# Mutating a nanobody against a DUF952 protein

The target is a DUF952 domain-containing protein from Actinomycetes, possibly a single domain of the full protein.

Target sequence: MIYHLAEPADWEQAHDSGAYDSSTRGIRLEQQGFIHACKDHDQLKRVAQTIYADKPQLLLLTMDEEKLEAAGLEVRYEPGDSRDPNSEVFPHIYGGAIPLDLIECERYQA

Starting nanobody, numbered sequentially along the chain: QVQLVESGGGLVQAGGSLRLSCAASGSISALNAMGWYRQAPGKQRELVAAIYGDLFSFYADSVKGRFTLSRDNAKNTVYLQMNSLKPEDTAVYYCNVLPSGEYWGQGTQVTVSS

A model of the two together, with the target as the first chain:
Amino acid sequence: MIYHLAEPADWEQAHDSGAYDSSTRGIRLEQQGFIHACKDHDQLKRVAQTIYADKPQLLLLTMDEEKLEAAGLEVRYEPGDSRDPNSEVFPHIYGGAIPLDLIECERYQA
Amino acid sequence: QVQLVESGGGLVQAGGSLRLSCAASGSISALNAMGWYRQAPGKQRELVAAIYGDLFSFYADSVKGRFTLSRDNAKNTVYLQMNSLKPEDTAVYYCNVLPSGEYWGQGTQVTVSS
């Protein structure tokens, strides 16, 4: 299982289009080329506390890597800072927007 | 509120390097996300690079591999190291938070001669 913190507005827009295409705060899939994810709850908590510290309402998206791969998406584990190979490694989802039927959504409990 | 001020632009030959600075009036460790944007004449302002704490970064395809972001928390400054500069990189460069607010500074001019 891999995880993604979503803002409610981005999730609502994904319901309108049928697929989720936000990568991280302020950047969409088409700019980034992939969707950022977290490998575990420790990464998820750090992202929430660092990047989204000012956002009181977040959604937790949970995805199965095997189901993503079966749907033609690719999960790559890459440094979060592409210019620093020693930076923390995160799962990145390549191949396009994620169909909503591959995503379990719930309120993020910090 | 954190105020951000750009500097370090100039005139450089193609293939050269420049380092831009984004100085913050408060601690940059309290910023959620910071980015560098650029605006060439007749074009819309575009995000070219972003830094998200010490966790991840973003680079537009046009600058990937040539530009590098870094932070110096002691100096309250984010740097954009620009290498292998091309005439297409000629623009006014701005730093701001992500997503940007209404305020934009004067920016710093980068001019790359062929």

All structures here are computed, and every statement about binding is a prediction drawn from a modelled interface, not a measurement.

## Step 1: S57T

Problem: The binder's Ser57, in CDR2, makes a backbone-to-backbone hydrogen bond with target Gly80 and another hydrogen bond to target Asp81. What does S57T do?

Solution: It is expected to hurt badly, and the variant has no reliable placement on the target. Threonine keeps the hydroxyl, so its extra methyl may be awkward in this particular setting. The starting design remains the incumbent, the best design so far.

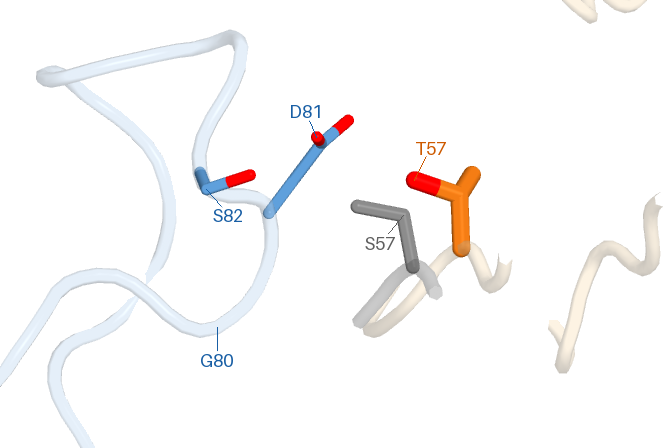
S57T near target Gly80, Asp81 and Ser82, with the old side chain gray, the new one orange and target residues blue. In every panel, a dashed line is a polar contact in that particular model; only those that persist from model to model count as bonds in the text.

## Step 2: Y52N

Problem: Binder Tyr52, in CDR2, lies against target Thr24, Arg25, Ile27 and Ile51 and hydrogen-bonds to the Arg25 backbone. How does Y52N fare?

Solution: The modelled interaction gets much weaker, with no trustworthy binding arrangement. Asparagine can form hydrogen bonds, but it probably cannot replace a broad ring against two isoleucines. Tyr52 stays.

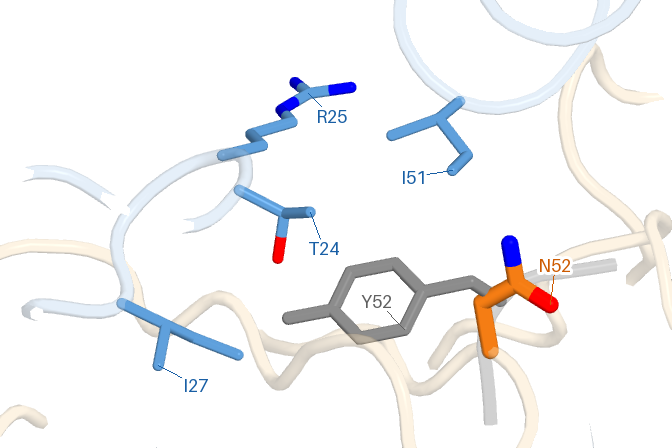
Y52N with target Thr24, Arg25, Ile27 and Ile51.

## Step 3: F56V

Problem: Binder Phe56, also in CDR2, is surrounded by target Thr24, His36, Val47, Ile51, Gly80 and Phe90. What follows from F56V?

Solution: This is predicted to be very harmful, leaving the docking uncertain. Valine is hydrophobic but likely too short to span the pocket these residues form. The incumbent is unchanged.

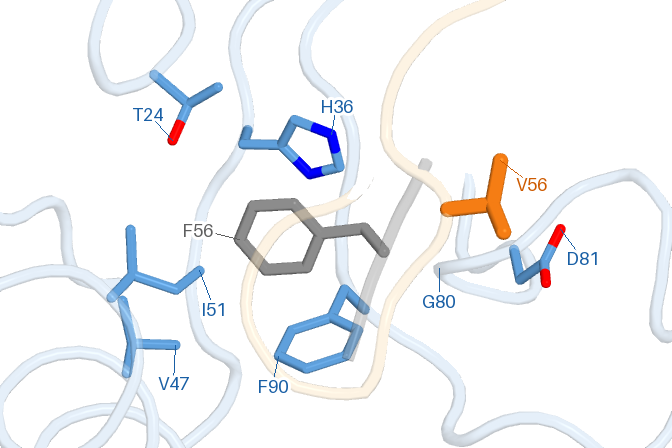
F56V overlaid on the earlier pose, among target Thr24, His36, Val47, Ile51 and Phe90.

## Step 4: Y52F

Problem: Y52F removes the hydroxyl from binder Tyr52, which touches target Thr24, Arg25, Ile27 and Ile51 and hydrogen-bonds to the Arg25 backbone. What is the effect?

Solution: The variant is expected to be a stronger binder and becomes the incumbent. Phe52 loses the hydrogen bond but keeps all four neighbours. Elsewhere, binder Ala33 now meets target Arg25, and binder Ser57 gains a hydrogen bond to the backbone of target Ser82. The ring seems to be what matters, and shedding the hydroxyl may let the loops settle more closely.

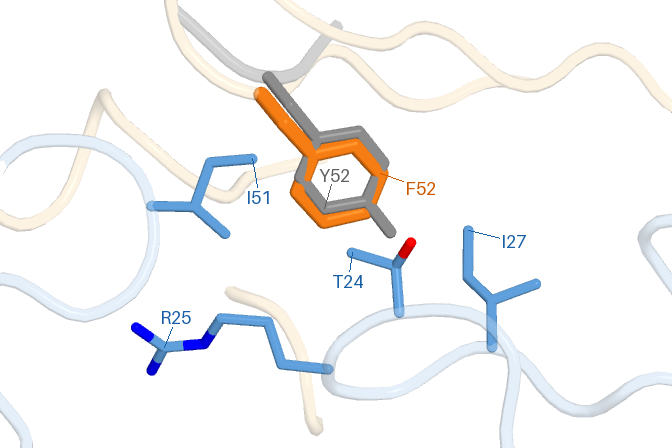
Y52F with target Thr24, Arg25, Ile27 and Ile51.

## Step 5: F52I/L55K

Problem: Binder Phe52 rests on target Thr24, Arg25, Ile27 and Ile51. Binder Leu55, in CDR2, touches target Val47, Ile51 and Phe90, and its backbone hydrogen-bonds to that of Asp81. What does F52I/L55K do?

Solution: The pair is expected to hurt severely and is dropped; no dependable complex emerges. Isoleucine gives up the flat ring, while lysine brings a charge to a nonpolar patch. Either could be responsible.

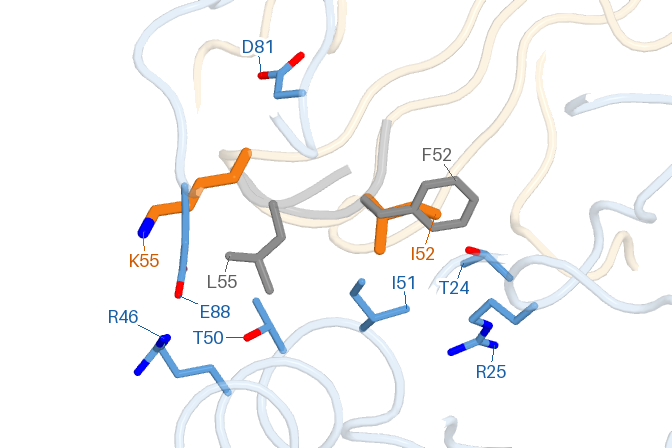
F52I/L55K overlaid on the earlier pose, near target Thr24, Arg25, Ile51 and Asp81.

## Step 6: F56W

Problem: In the incumbent, binder Phe56 contacts target Thr24, His36, Ile51, Gly80 and Phe90. How does the larger ring system of F56W fare?

Solution: Here the modelled interaction gets far weaker, and the binder's position is unresolved. With the loop as it stands, the indole may have trouble fitting, though no contacts are available to confirm this. Phe56 is retained.

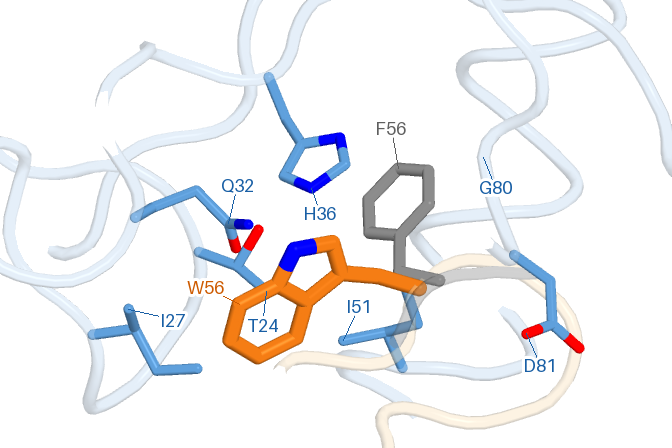
F56W overlaid on the earlier pose, near target Thr24, His36, Ile51 and Gly80.

## Step 7: L55N

Problem: Binder Leu55 sits against target Val47, Ile51 and Phe90, with a backbone hydrogen bond to Asp81. What happens with L55N?

Solution: A much weaker binder is expected, with no convincing fit to the target. Asparagine is close to leucine in size, so the likely trouble is a polar amide facing three greasy side chains. Leu55 stays.

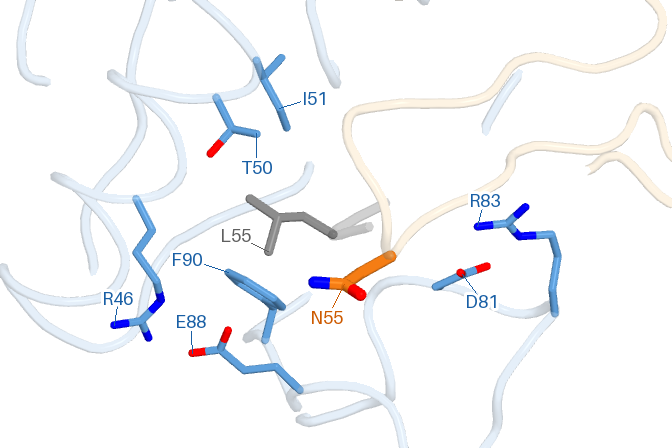
L55N overlaid on the earlier pose, near target Ile51, Asp81 and Phe90.

## Step 8: N32D/L55R

Problem: Binder Asn32, in CDR1, touches target Thr50, while binder Leu55 covers target Val47, Ile51 and Phe90. What comes of adding two charges with N32D/L55R?

Solution: The combination is predicted to be very harmful and is discarded, its docking undetermined. Arginine plausibly suits the nonpolar patch poorly. Asp32 might also be repelled by target Asp54, which Asn32 hydrogen-bonds to in the starting design. The two effects cannot be separated.

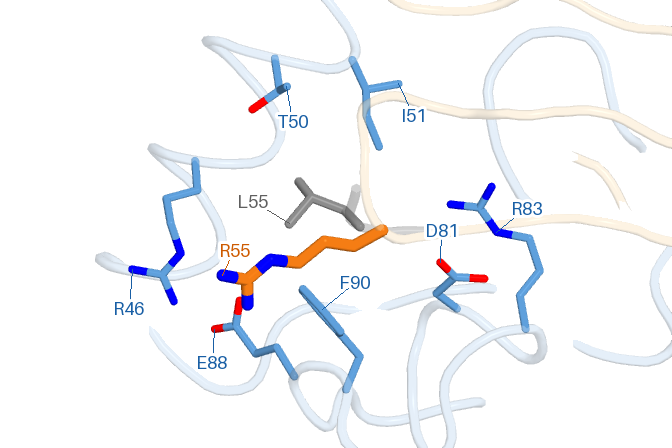
L55R overlaid on the earlier pose, near target Arg46, Ile51, Glu88 and Phe90.

## Step 9: F52W/L55S

Problem: Binder Phe52 contacts target Thr24, Arg25, Ile27 and Ile51, and binder Leu55 contacts target Val47, Ile51 and Phe90. How does F52W/L55S, enlarging one and shrinking the other, perform?

Solution: The modelled interaction weakens sharply, and no credible arrangement is found. Serine probably leaves the hydrophobic patch uncovered, which alone might explain the loss, so little can be concluded about Trp52. Neither mutation is kept.

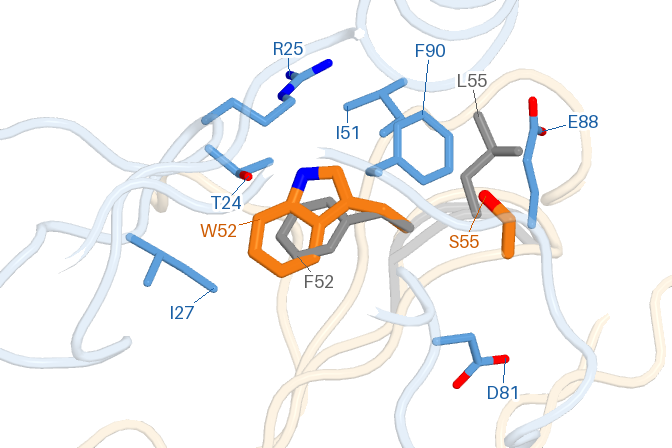
F52W/L55S overlaid on the earlier pose, near target Arg25, Ile27, Ile51 and Phe90.

## Step 10: F56Y/S57N

Problem: Binder Phe56 occupies the pocket by target His36, Ile51 and Phe90. Next to it, binder Ser57 hydrogen-bonds to target Gly80, Asp81 and Ser82. What does F56Y/S57N do?

Solution: It is expected to hurt greatly, with the binder no longer placed reliably. Tyrosine's hydroxyl may lack a partner in the pocket, or asparagine may disturb the close fit to the target loop. The incumbent stands.

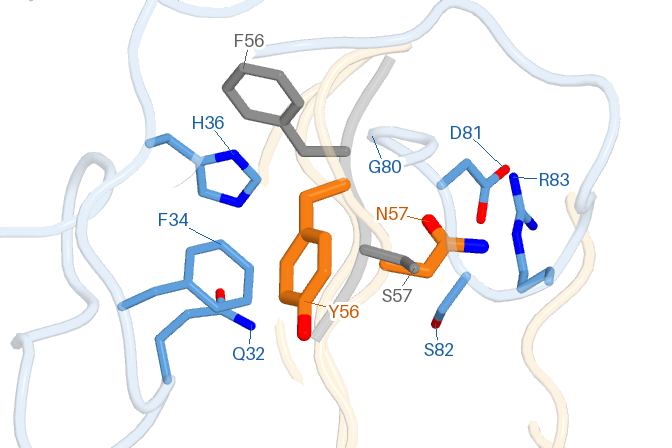
F56Y/S57N overlaid on the earlier pose, near target His36, Gly80, Asp81 and Ser82.

## Step 11: F58Y

Problem: Binder Phe58, in CDR2, leans on target Ile27, Gln31 and Gln32. What is the effect of adding a hydroxyl with F58Y?

Solution: The variant is expected to be a far weaker binder, and its orientation is uncertain. The contacts do not explain so large a loss, since glutamines could in principle partner a hydroxyl. Phe58 remains.

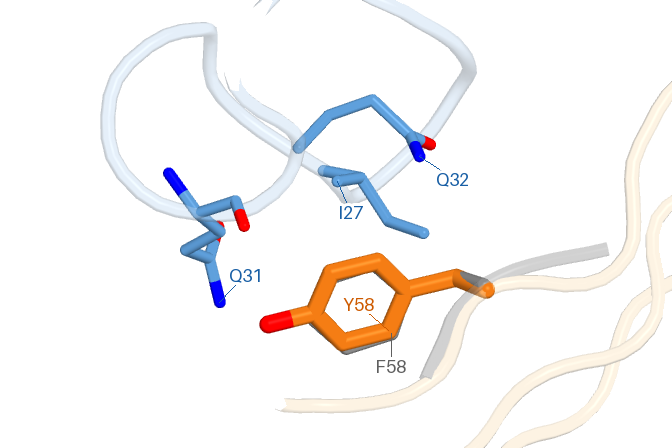
F58Y overlaid on the earlier pose, beside target Ile27, Gln31 and Gln32.

## Step 12: F56A

Problem: Binder Phe56 reaches target Thr24, His36, Ile51, Gly80 and Phe90. How does F56A fare?

Solution: It is predicted to be highly harmful, giving no well-defined complex, and is set aside. As with valine, a small side chain presumably leaves the pocket empty.

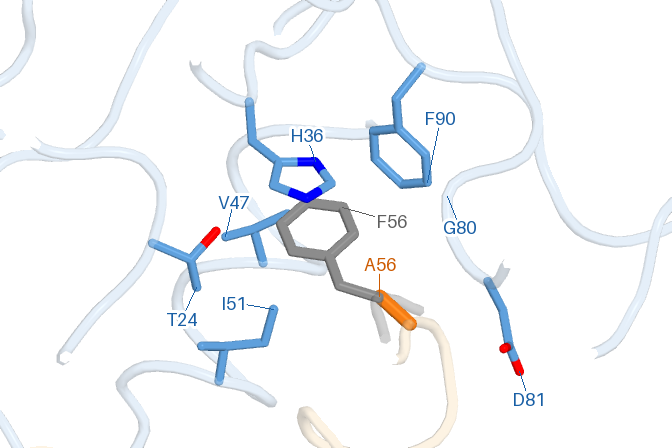
F56A overlaid on the earlier pose, among target Thr24, His36, Ile51 and Phe90.

## Step 13: L55F/P99D

Problem: Binder Leu55 touches target Val47, Ile51 and Phe90 and shares a backbone hydrogen bond with Asp81. Binder Pro99, in CDR3, only grazes target Arg25 and Gly26. What follows from L55F/P99D?

Solution: The modelled interaction gets stronger, and this variant becomes the incumbent. Phe55 lies against target Arg46, Val47, Thr50 and Phe90, without the Asp81 bond. Asp99 settles onto target Arg25 and Gly26 and makes a backbone hydrogen bond to Lys55, although it comes near the like charges of Glu7 and Asp10.

Binder Phe67 also gains a backbone hydrogen bond to target Arg83, while binder Ser57 loses its bonds to target Gly80 and Ser82 and its packing against Asp81. Wider coverage of the target helix and a closer CDR3 may outweigh these losses, but neither mutation can be credited alone.

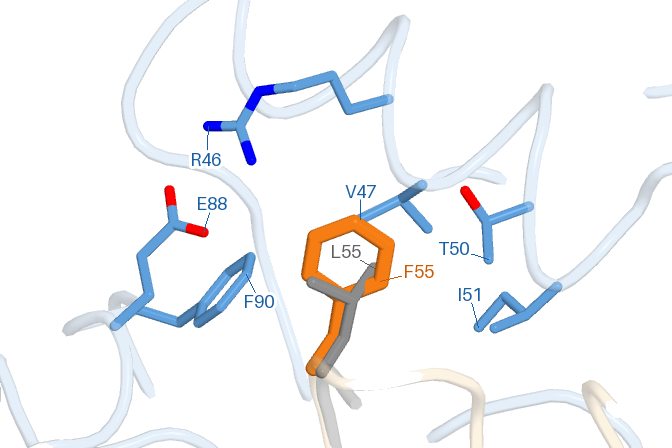
L55F with target Arg46, Val47, Thr50, Ile51 and Phe90.

## Step 14: L98F

Problem: Binder Leu98, in CDR3, touches target Gly26 and makes a backbone hydrogen bond to target Arg25. What does L98F do?

Solution: It is expected to hurt considerably, and the model finds no secure docking. A rigid ring may be too bulky against this target loop and could pull the backbone bond apart. Leu98 stays.

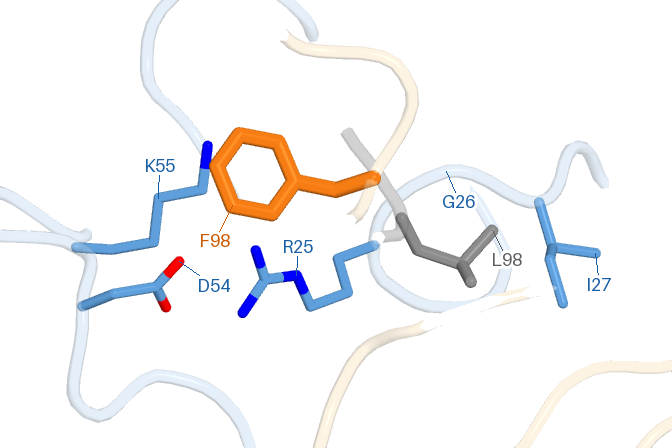
L98F overlaid on the earlier pose, near target Arg25, Gly26 and Ile27.

## Step 15: F52S/Y59K

Problem: Binder Phe52 covers target Thr24, Arg25, Ile27 and Ile51, and binder Tyr59, in CDR2, rests against target Arg83. How does F52S/Y59K perform?

Solution: A much weaker binder is expected, with no reliable pose, so the incumbent holds. Serine removes the ring, as asparagine does in step 2, and lysine would put a positive charge beside an arginine. Both are plausible causes.

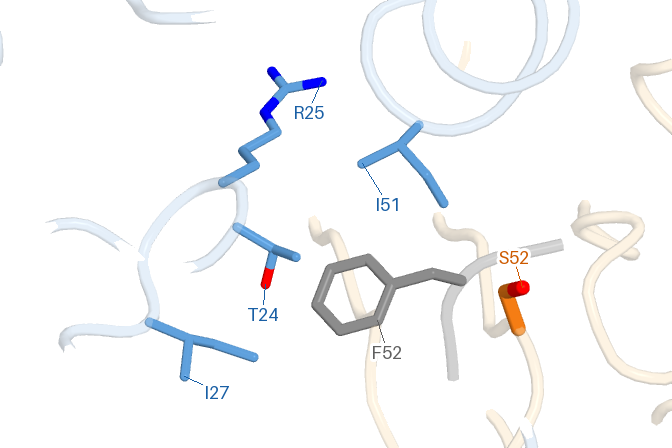
F52S with target Thr24, Arg25, Ile27 and Ile51.

## Step 16: F56W

Problem: With Phe55 and Asp99 in the binder, its Phe56 contacts target His36, Ile51, Gly80 and Phe90. What does F56W do in this background?

Solution: The mutation is predicted to be helpful and joins the incumbent. Trp56 keeps those four contacts, adds target Thr24 and Val47, and hydrogen-bonds to Thr24. The indole appears to fill the pocket more fully while offering a hydrogen-bond donor.

The only difference from step 6 is L55F/P99D. That pair may have shifted the loop enough to admit tryptophan, so a mutation rejected once can merit another try after its surroundings change.

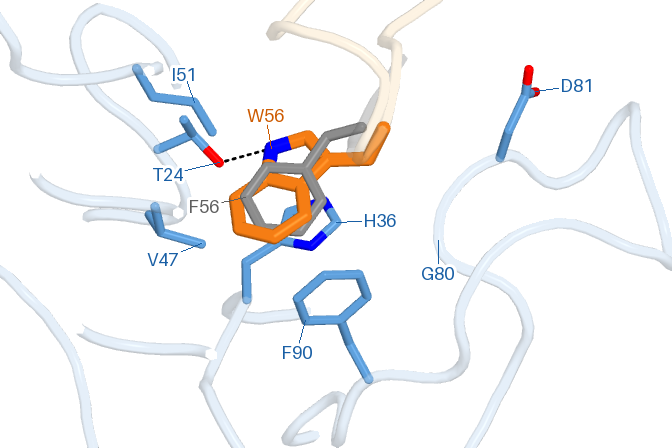
F56W among target Thr24, His36, Val47, Ile51, Gly80 and Phe90.

## Step 17: S57T

Problem: Binder Ser57 now makes only glancing contact with target Gln32, Gly80 and Asp81. What is the effect of S57T here?

Solution: It is predicted to be harmless but no real gain, so the incumbent keeps Ser57. Thr57 forms a backbone-to-backbone hydrogen bond with target Gly80, and both touches and hydrogen-bonds to Asp81. Why these contacts bring no benefit is unclear. The looser fit at this position may accommodate the methyl that is so costly in step 1.

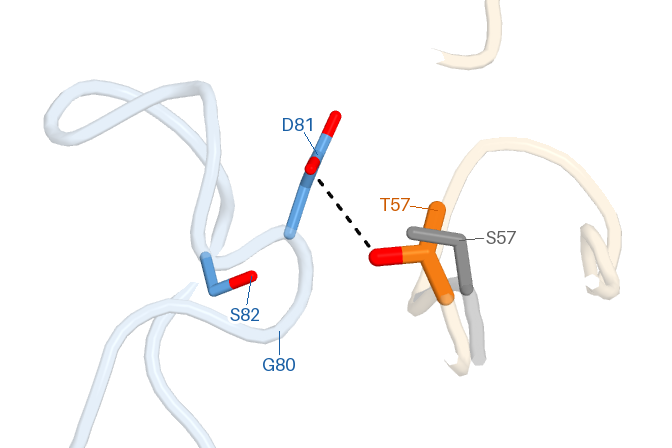
S57T near target Gly80, Asp81 and Ser82.

## Step 18: A33W/F52T

Problem: Binder Ala33, in CDR1, touches target Arg25, as does binder Phe52, which also meets Thr24, Ile27 and Ile51. What comes of A33W/F52T?

Solution: The modelled interaction gets far weaker, with no dependable placement, and the pair is rejected. Threonine probably covers too little of the surface under Phe52, and tryptophan may crowd target Arg25. Their separate shares are unknown.

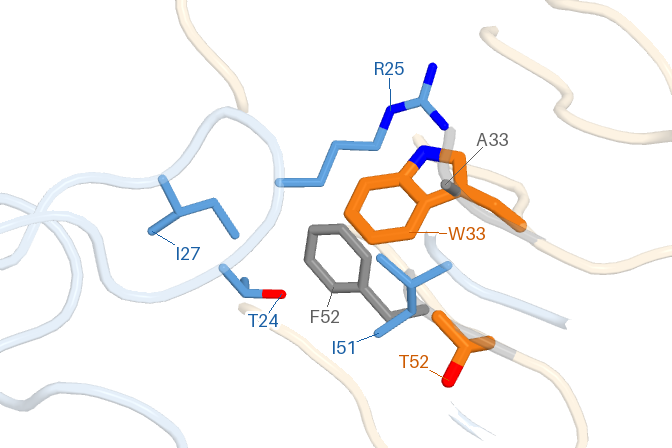
A33W/F52T with target Thr24, Arg25, Ile27 and Ile51.

## What this target wants

The best design is the incumbent from step 16, carrying Y52F/L55F/F56W/P99D. It has a confidently modelled interface and is expected to be a much stronger binder than the start.

Final sequence: QVQLVESGGGLVQAGGSLRLSCAASGSISALNAMGWYRQAPGKQRELVAAIFGDFWSFYADSVKGRFTLSRDNAKNTVYLQMNSLKPEDTAVYYCNVLDSGEYWGQGTQVTVSS

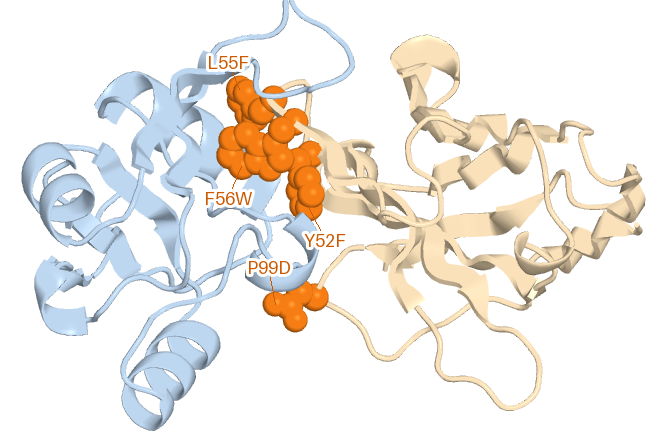
The final complex, with the target pale blue, the binder pale orange and side chains that differ from the start as orange spheres.

The predictions favor a cluster of aromatic side chains in the binder's CDR2. Position 52 does best with phenylalanine against target Thr24, Arg25, Ile27 and Ile51. Position 55 suits a large hydrophobic residue over target Val47, Ile51 and Phe90. Position 56 needs a large ring in the pocket by target His36, with tryptophan preferred only once Phe55 and Asp99 are present. Position 58 favors phenylalanine against target Ile27, Gln31 and Gln32.

Around this core, binder Leu98 and Asp99 hold the target loop at Arg25 and Gly26, and binder Thr68 and Tyr59 engage target Arg83. Binder position 57 accepts serine or, in the final background, threonine.

The predictions argue against small side chains at binder positions 52 and 56, polar ones at 55, tyrosine at 58 and phenylalanine at 98. Charges at 55 also look unfavorable, though they appear only alongside other mutations.